A minibinder against a DUF2867 domain-containing protein

A phenylalanine on one of the target's helices marked this site, with strands and loops lying around its ring. The target was a DUF2867 domain-containing protein from Betaproteobacteria, and facing it was a helical minibinder of 76 residues. The structures and outcomes that follow were all computed, and none was verified by measurement.

The target sequence: MLVERTVFLSCSPQKCFAEVQTPRLLLHIARPLVRFAPIEPKVLPERWEQKEYLVSVRIFGLLPMGRQWVNISGRDRSNEFGRFYVELRDNGRGTLMSKRDHLITIQASGQGCSYSDRVEVRAGLLTPLVWAFAWFFYRHRQRRWEHLVANGFAYGQP

The starting binder: DKEIEKKFKKLIKKNPKIFSKVSPKQKKLLFESFKEYQITSGIFEKNKPDELARLLNMFGDTDEFKELKKIYKKAQ

Backbone model:
């Protein structure tokens, strides 16, 4: 099942792309709904690398939802579009989901950028329930993105 | 930083026609954009990229670089 949402961010597309490459950004925009904690490697890097990361997943920091692989790669499609256009793909799986294919698209738009989340989820018989949670979660993430941009990337606020 | 500057000098040598029309101010701004690209491009699959084309498509929509993007397109 598919979740797709696009938001305008009032920051440069270059800044958006630099921030989205950090575990710090992920942890910030998932809070307080979802908490990720590293399992392997035990310490997340300052910037994602092209390798697999295993994290634990908890809803509201309390309900364990198992483990999730994070596997991030990027494509620079700016030459195809003649403007800033990049993709980040997190193609992982975990305890609950047999497939979580997350495509982030960032492109220049007006005085800022267009940020899009496209997520395909499969969880067998639980797919509709997982989809409903993902629908809400990715909307939550984008609202947190908007607040972060408006706040000048002040990560110290809850 | 010296390694990034060395790579940027190679980029200039590969594109002499374009860089003969670049002001010192534009060259400095392009170098700052090039540094940012080098830092953030590590997540991309490393193929044989046209680095100048990528740089101009990623940063060339600003008023400072629009003329450079036009010059590049005409040289193709």
């Amino acid at each position: 099942m598919l979740v797709e949402r696009t938001v305008f961010l009032s920051c440069s597309p270059q800044k958006c792309f630099a921030e989205v490459q950090t575990p710090r950004l992920l942890l910030h925009i998932a809070r307080p709904l979802v908490r990720f904690a590293p399992i392997e490697p035990k310490v997340l890097p300052e910037r994602w690398e092209q390798k697999e990361y295993l994290v634990s997943v908890r809803i509201f920091g309390l309900l364990p939802m198992g483990r999730q692989w994070v596997n991030i790669s990027g494509r620079d499609r700016s030459n195809e579009f003649g403007r800033f256009y990049v993709e980040l793909r997190d193609n992982g799986r975990g305890t609950l989901m047999s497939k979580r294919d997350h495509l982030i698209t960032i492109q220049a738009s007006g005085q800022g950028c267009s940020y899009s989340d496209r997520v395909e989820v499969r969880a067998g018989l639980l797919t509709p329930l997982v989809w409903a949670f993902a629908w809400f979660f990715y909307r939550h993430r984008q609202r947190r993105w908007e607040h972060l941009v408006a706040n000048g990337f002040a990560y110290g606020q809850p | 930083d010296k390694e990034i500057e060395k790579k940027f000098k190679k980029l200039i040598k590969k594109n002499p026609k374009i860089f003969s029309k670049v002001s010192p101010k534009q060259k400095k701004l392009l170098f700052e954009s090039f540094k940012e690209y080098q830092i953030t491009s590590g997540i991309f699959e490393k193929n044989k990229p046209d680095e100048l084309a990528r740089l101009l498509n990623m940063f060339g929509d600003t008023d400072e670089f629009k003329e450079l993007k036009k010059i590049y397109k005409k040289a193709q």

Each variant made a single change to the binder and was compared with the running best, which at first was the starting design.

1. Owing to A53L, the complex was predicted to weaken. The binder's A53, on helix 4, had only grazed the target's N79, and with leucine there the binder could not be placed with confidence. A larger side chain may have lacked room, though so faint a contact offered little evidence. The starting design remained the running best.

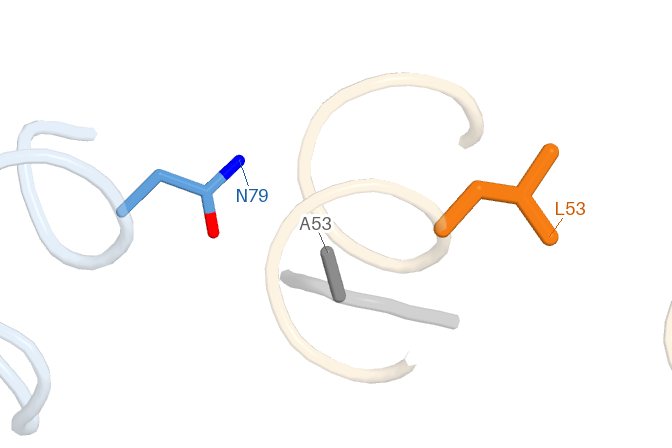
A53L is shown beside target N79, with the variant laid onto the earlier pose, the old side chain in gray, the new one in orange and the target residue in blue. Here and below, any dashes link polar atoms that lie close in one sampled model; the discussion ignores those that don't recur across predictions.

2. In this model, K21L appeared to leave the binder better at binding the target. Position 21 sat on helix 2, where neither lysine nor leucine kept up any contact with the target, so the interface did not explain the gain. Leucine favors helices and may have steadied the binder's own fold. K21L was carried forward in the new running best.

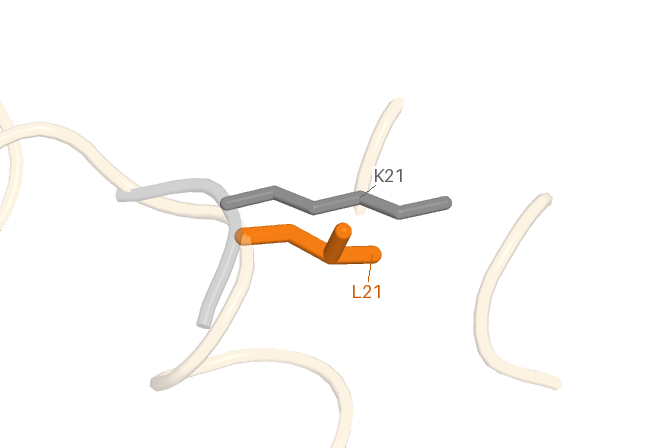
K21L is shown with the old binder laid onto the new pose and no target residue near enough to draw.

3. For T40L, the computed consequence was much poorer binding. On helix 3, the binder's T40 had rested against the target's F17 and A18 while its backbone hydrogen-bonded to target Q21. The leucine variant had no reliable bound arrangement. A helix passing this close to the target plausibly needed a compact side chain, and threonine stayed.

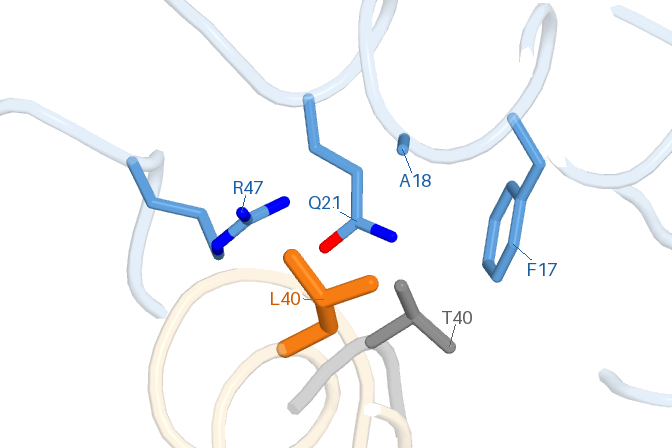
T40L is shown with the variant laid onto the earlier pose, near target F17, A18, Q21 and R47.

4. Owing to M58F, the modelled complex strengthened greatly. The methionine, on helix 4, had lain against the target's D76 and F84. Phenylalanine kept the backbone hydrogen bond to target Q14 and nestled among target Q14, F17, F84 and V86, which suggested that a broad, rigid ring filled this largely hydrophobic patch better than a flexible chain. Elsewhere, the binder's Y37 gained a hydrogen bond and packing with target D76, and the binder's R54 traded its salt bridge to that aspartate for packing. Binder T40 and I43 gave up packing against target A18 and G74, respectively. M58F joined K21L in the running best.

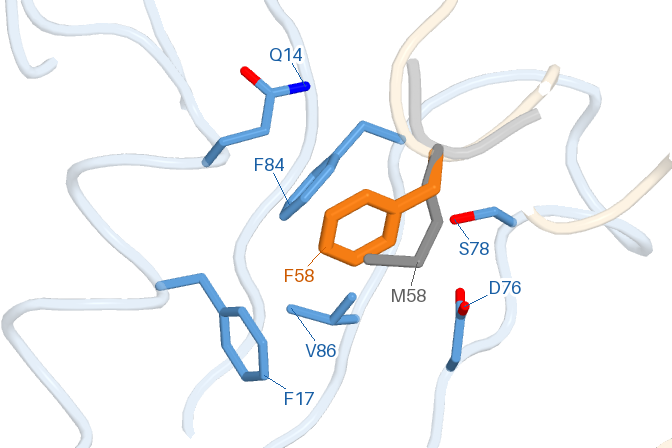
M58F is shown among target Q14, F17, D76, S78, F84 and V86.

5. In the model, I43T appeared to make the binder far worse at holding the target. From its loop, the binder's I43 had reached the target's F17, E49, Q50, I72, S73 and L88, and its backbone had hydrogen-bonded to target Q50 and G74. Threonine merely brushed Q50, and the neighboring binder F44 slipped off target R75 and D76. Although branched like isoleucine, threonine was probably too short and polar for this pocket. The change was dropped.

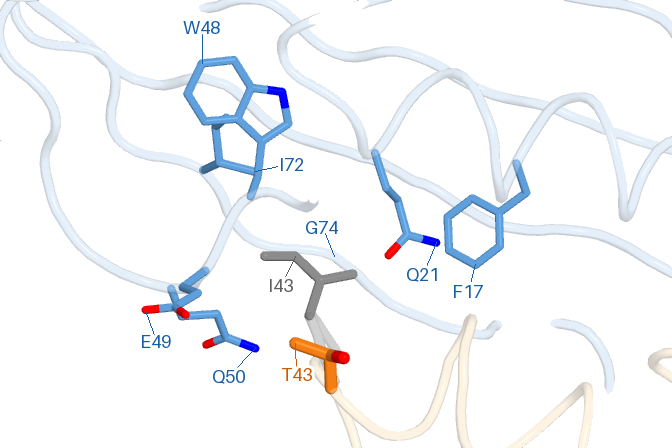
I43T is shown among target F17, Q21, W48, E49, Q50, I72 and G74.

6. With Y37K, the predicted result was a large loss of binding. The tyrosine, on helix 3, had both leaned on the target's D76 and hydrogen-bonded to it. Lysine formed a salt bridge instead, while binder R54 lost its packing against D76 and binder G42 lost its backbone hydrogen bond to target Q50. An opposite charge on a flexible chain was apparently a poor substitute for a ring that supplied surface and held a hydroxyl in place. Y37 was retained.

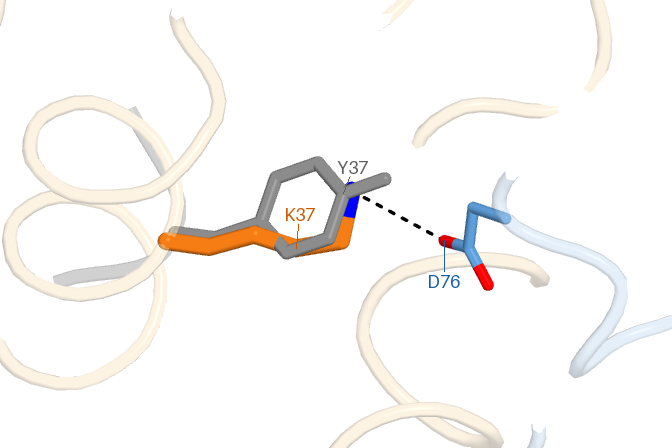
Y37K is shown beside target D76.

7. Owing to F44E, the complex was expected to weaken sharply. The binder's loop residue F44 had lain against the target's F17, G74, R75, D76 and V86, with a backbone hydrogen bond to target Q50. Glutamate still touched G74 and R75 and found a hydrogen bond to the backbone of D76, but it lost F17, V86 and Q50. Binder G42 and I43 also lost backbone bonds to the target. The likely cost lay in putting a charge where a ring had covered hydrophobic surface. The running best stood.

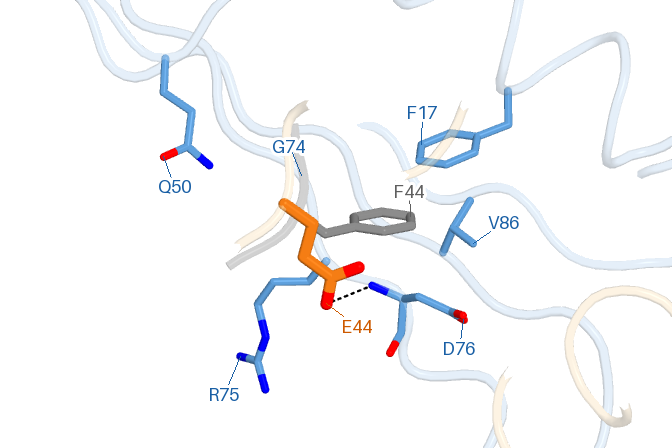
F44E is shown among target F17, Q50, G74, R75, D76 and V86.

8. In this model, F59I seemed to leave the binder much less able to bind. The phenylalanine, on helix 4, had rested on the target's Q14, and with isoleucine the binder's placement became uncertain. That contact alone hardly explained so large an effect. The flat ring may also have supported the binder's fold in a way that a branched side chain could not. F59 stayed.

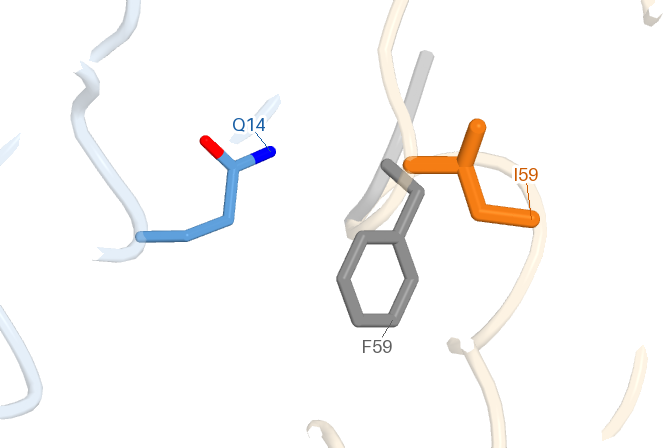
F59I is shown beside target Q14.

9. For F44H, the consequence was a steep fall in predicted binding. Histidine touched only the target's S73 and G74, giving up phenylalanine's contacts with target F17, R75, D76 and V86 and the backbone bond to Q50. Binder T40 also came away from target F17. A ring alone was evidently not enough, perhaps because this one was smaller and more polar. The change was set aside.

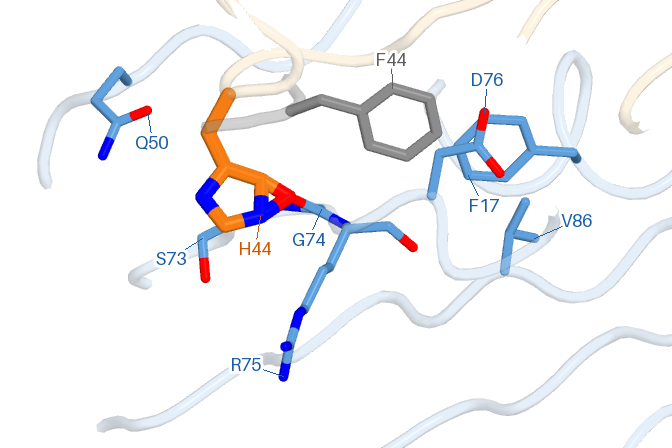
F44H is shown among target F17, Q50, S73, G74, R75, D76 and V86.

10. Owing to P49D, the computed complex strengthened. The proline, in the binder loop leading to helix 4, had scarcely reached the target's N79. Aspartate settled against that asparagine and hydrogen-bonded to it. A carboxylate can accept a hydrogen bond from an amide, as proline's side chain cannot, and this probably accounted for the gain. The running best now carried K21L, M58F and P49D.

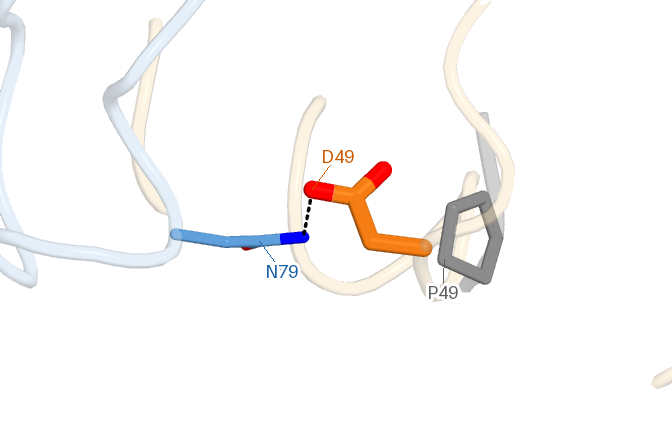
P49D is shown beside target N79.

11. In the model, F44Y appeared to leave the binder far worse at binding the target. Tyrosine kept phenylalanine's packing partners, added the target's Q21 and E87, and hydrogen-bonded to the backbone of E87. But binder positions 42 and 44 lost their backbone bonds to target Q50, and binder I43 lost touch with target F17 and I72. Accommodating the hydroxyl seemed to have displaced the loop, so that added contacts at one residue came at its neighbors' expense. Phenylalanine was kept.

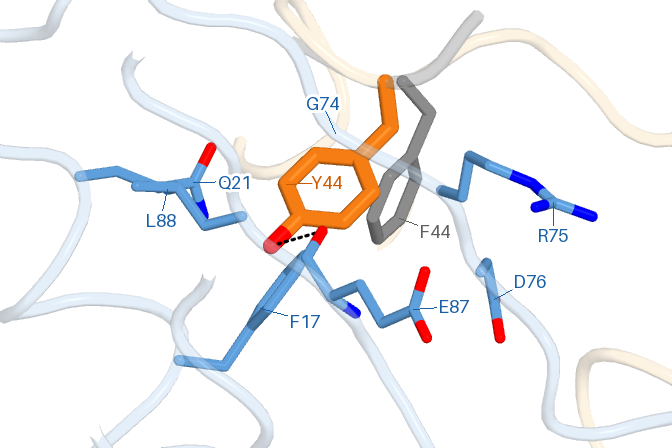
F44Y is shown among target F17, Q21, G74, R75, D76, E87 and L88.

12. With I43H, the outcome was much weaker modelled binding. Histidine kept the backbone hydrogen bond to the target's Q50 but lost the one to target G74, along with all of isoleucine's packing, including that against target F17, W48, I72 and L88. Binder G42 and F44 lost their backbone bonds to Q50 as well. As with threonine, a polar side chain seemed ill suited to this pocket, and the running best was unchanged.

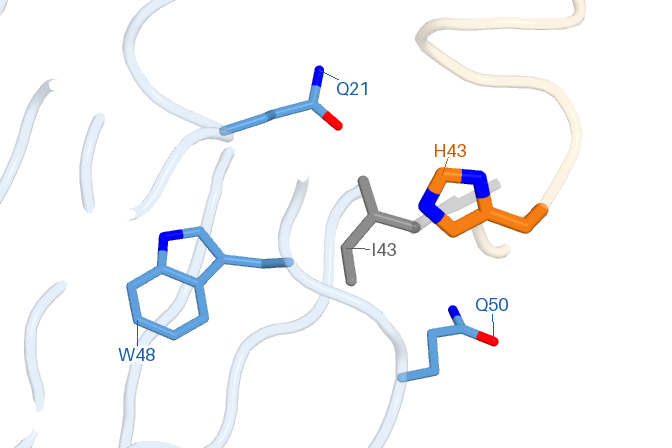
I43H is shown with the old binder laid onto the new pose, near target Q21, W48 and Q50.

13. Owing to N57W, the predicted complex became far weaker. On helix 4, the binder's N57 had touched the target's S78 and G82, hydrogen-bonded to target N79 and paired backbone to backbone with target F84. Tryptophan lay against S78, N79 and G82 but made neither hydrogen bond. Binder R54 and K69 also lost their bonds to target N79 and G82, respectively. The bulky ring presumably disturbed a closely fitted polar network, and the change was not kept.

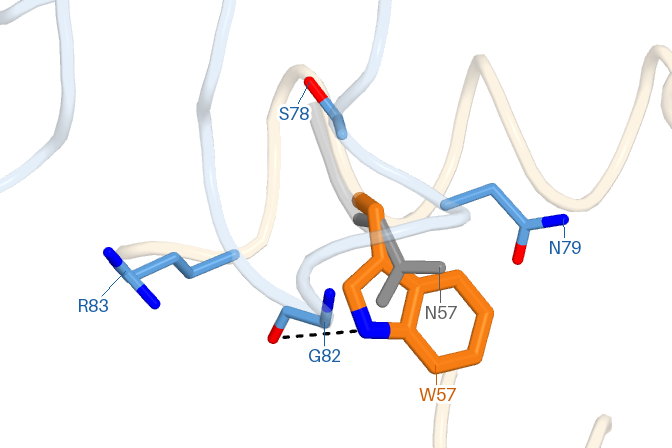
N57W is shown near target S78, N79, G82 and R83.

14. In this model, D61F appeared to make the binder much poorer at binding. The aspartate, in the loop after helix 4, had made only glancing contact with the target's P13 and A108. Those nonpolar neighbors might have suited a ring, yet no dependable placement emerged for the variant. The contacts left the cause unclear, although aspartate may have helped to shape the binder's turn. D61 remained.

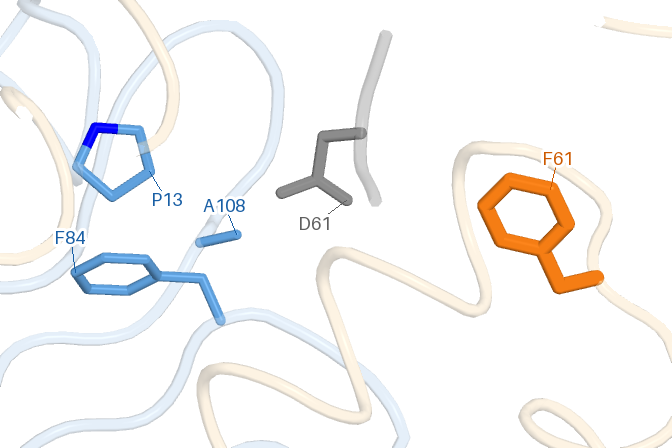
D61F is shown with the variant laid onto the earlier pose, near target P13, F84 and A108.

15. For I43F, the computed consequence was weaker binding. Phenylalanine still met the target's F17, Q50, I72, S73 and L88 and added packing against target Q21 and G74. However, it lost target W48 and E49 and the backbone pairing with G74, while binder G42 and F44 lost their bonds to Q50. Its hydrophobic character may explain why it cost less than threonine or histidine, but its shape seemed to fit less well than that of isoleucine, which stayed.

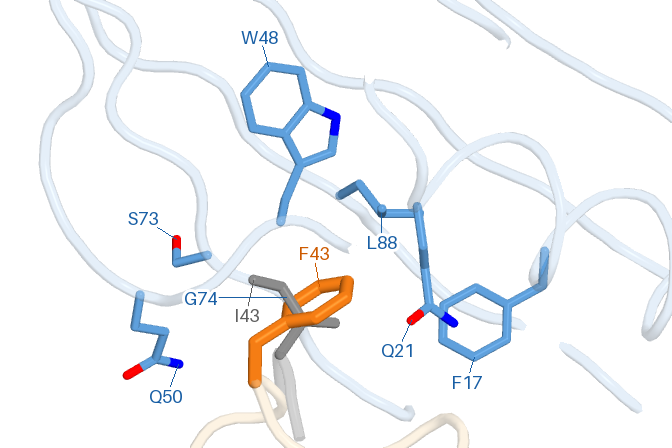
I43F is shown among target F17, Q21, W48, Q50, S73, G74 and L88.

16. With E45K, the complex was predicted to hold about as well as before. At this binder loop position, glutamate and lysine made the same backbone-to-backbone hydrogen bond with the target's G74. Reversing the charge probably mattered little because the contact ran through the main chain. The running best kept E45.

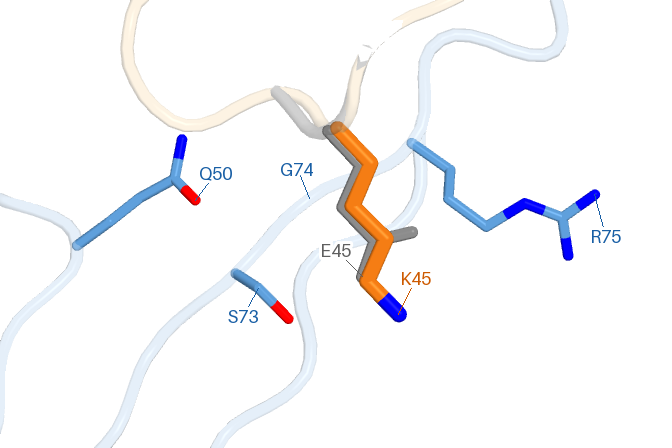
E45K is shown near target Q50, S73, G74 and R75.

The best design overall combined K21L, P49D and M58F, and it was predicted to bind far better than the start, with a confidently modelled interface.

Its sequence: DKEIEKKFKKLIKKNPKIFSLVSPKQKKLLFESFKEYQITSGIFEKNKDDELARLLNFFGDTDEFKELKKIYKKAQ

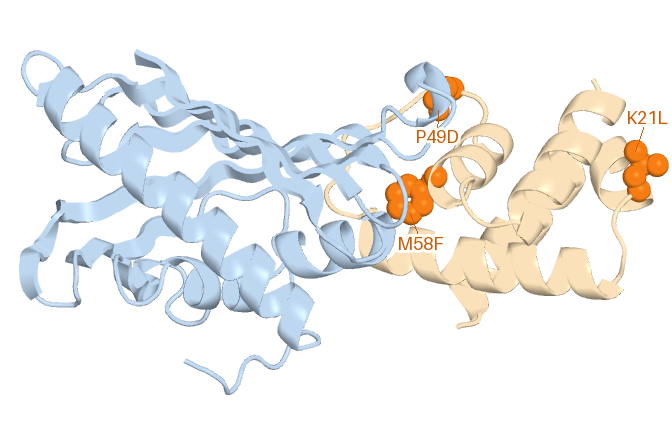
The whole final complex is shown with the target in pale blue, the binder in pale orange and the side chains that differ from the start as orange spheres.

So what did this target want from a binder? The predictions favored closely fitting hydrophobic side chains around the target's F17. On the binder, that meant isoleucine at 43, reaching target I72 and L88; phenylalanine at 44, lying across target G74 to D76 and V86; and phenylalanine at 58, meeting target F84 and V86. A compact threonine at 40 and a phenylalanine at 59 flanked this core, and the backbone of binder residues 42 to 45 anchored it to target Q50 and G74.

Beside the core, the predictions favored well-placed hydrogen bonds, from a binder tyrosine at 37 to target D76, and from aspartate at 49 and asparagine at 57 to target N79. Leucine was preferred to lysine at binder position 21, away from the interface, and position 45 accepted either charge. They disfavored polar side chains at 43 or 44, even tyrosine at 44, as well as a ring at 43, lysine at 37, isoleucine at 59, and the bulkier hydrophobic residues tried at 40, 53, 57 and 61. Above all, they favored side chains that filled the site while leaving the backbone hydrogen bonds around them intact.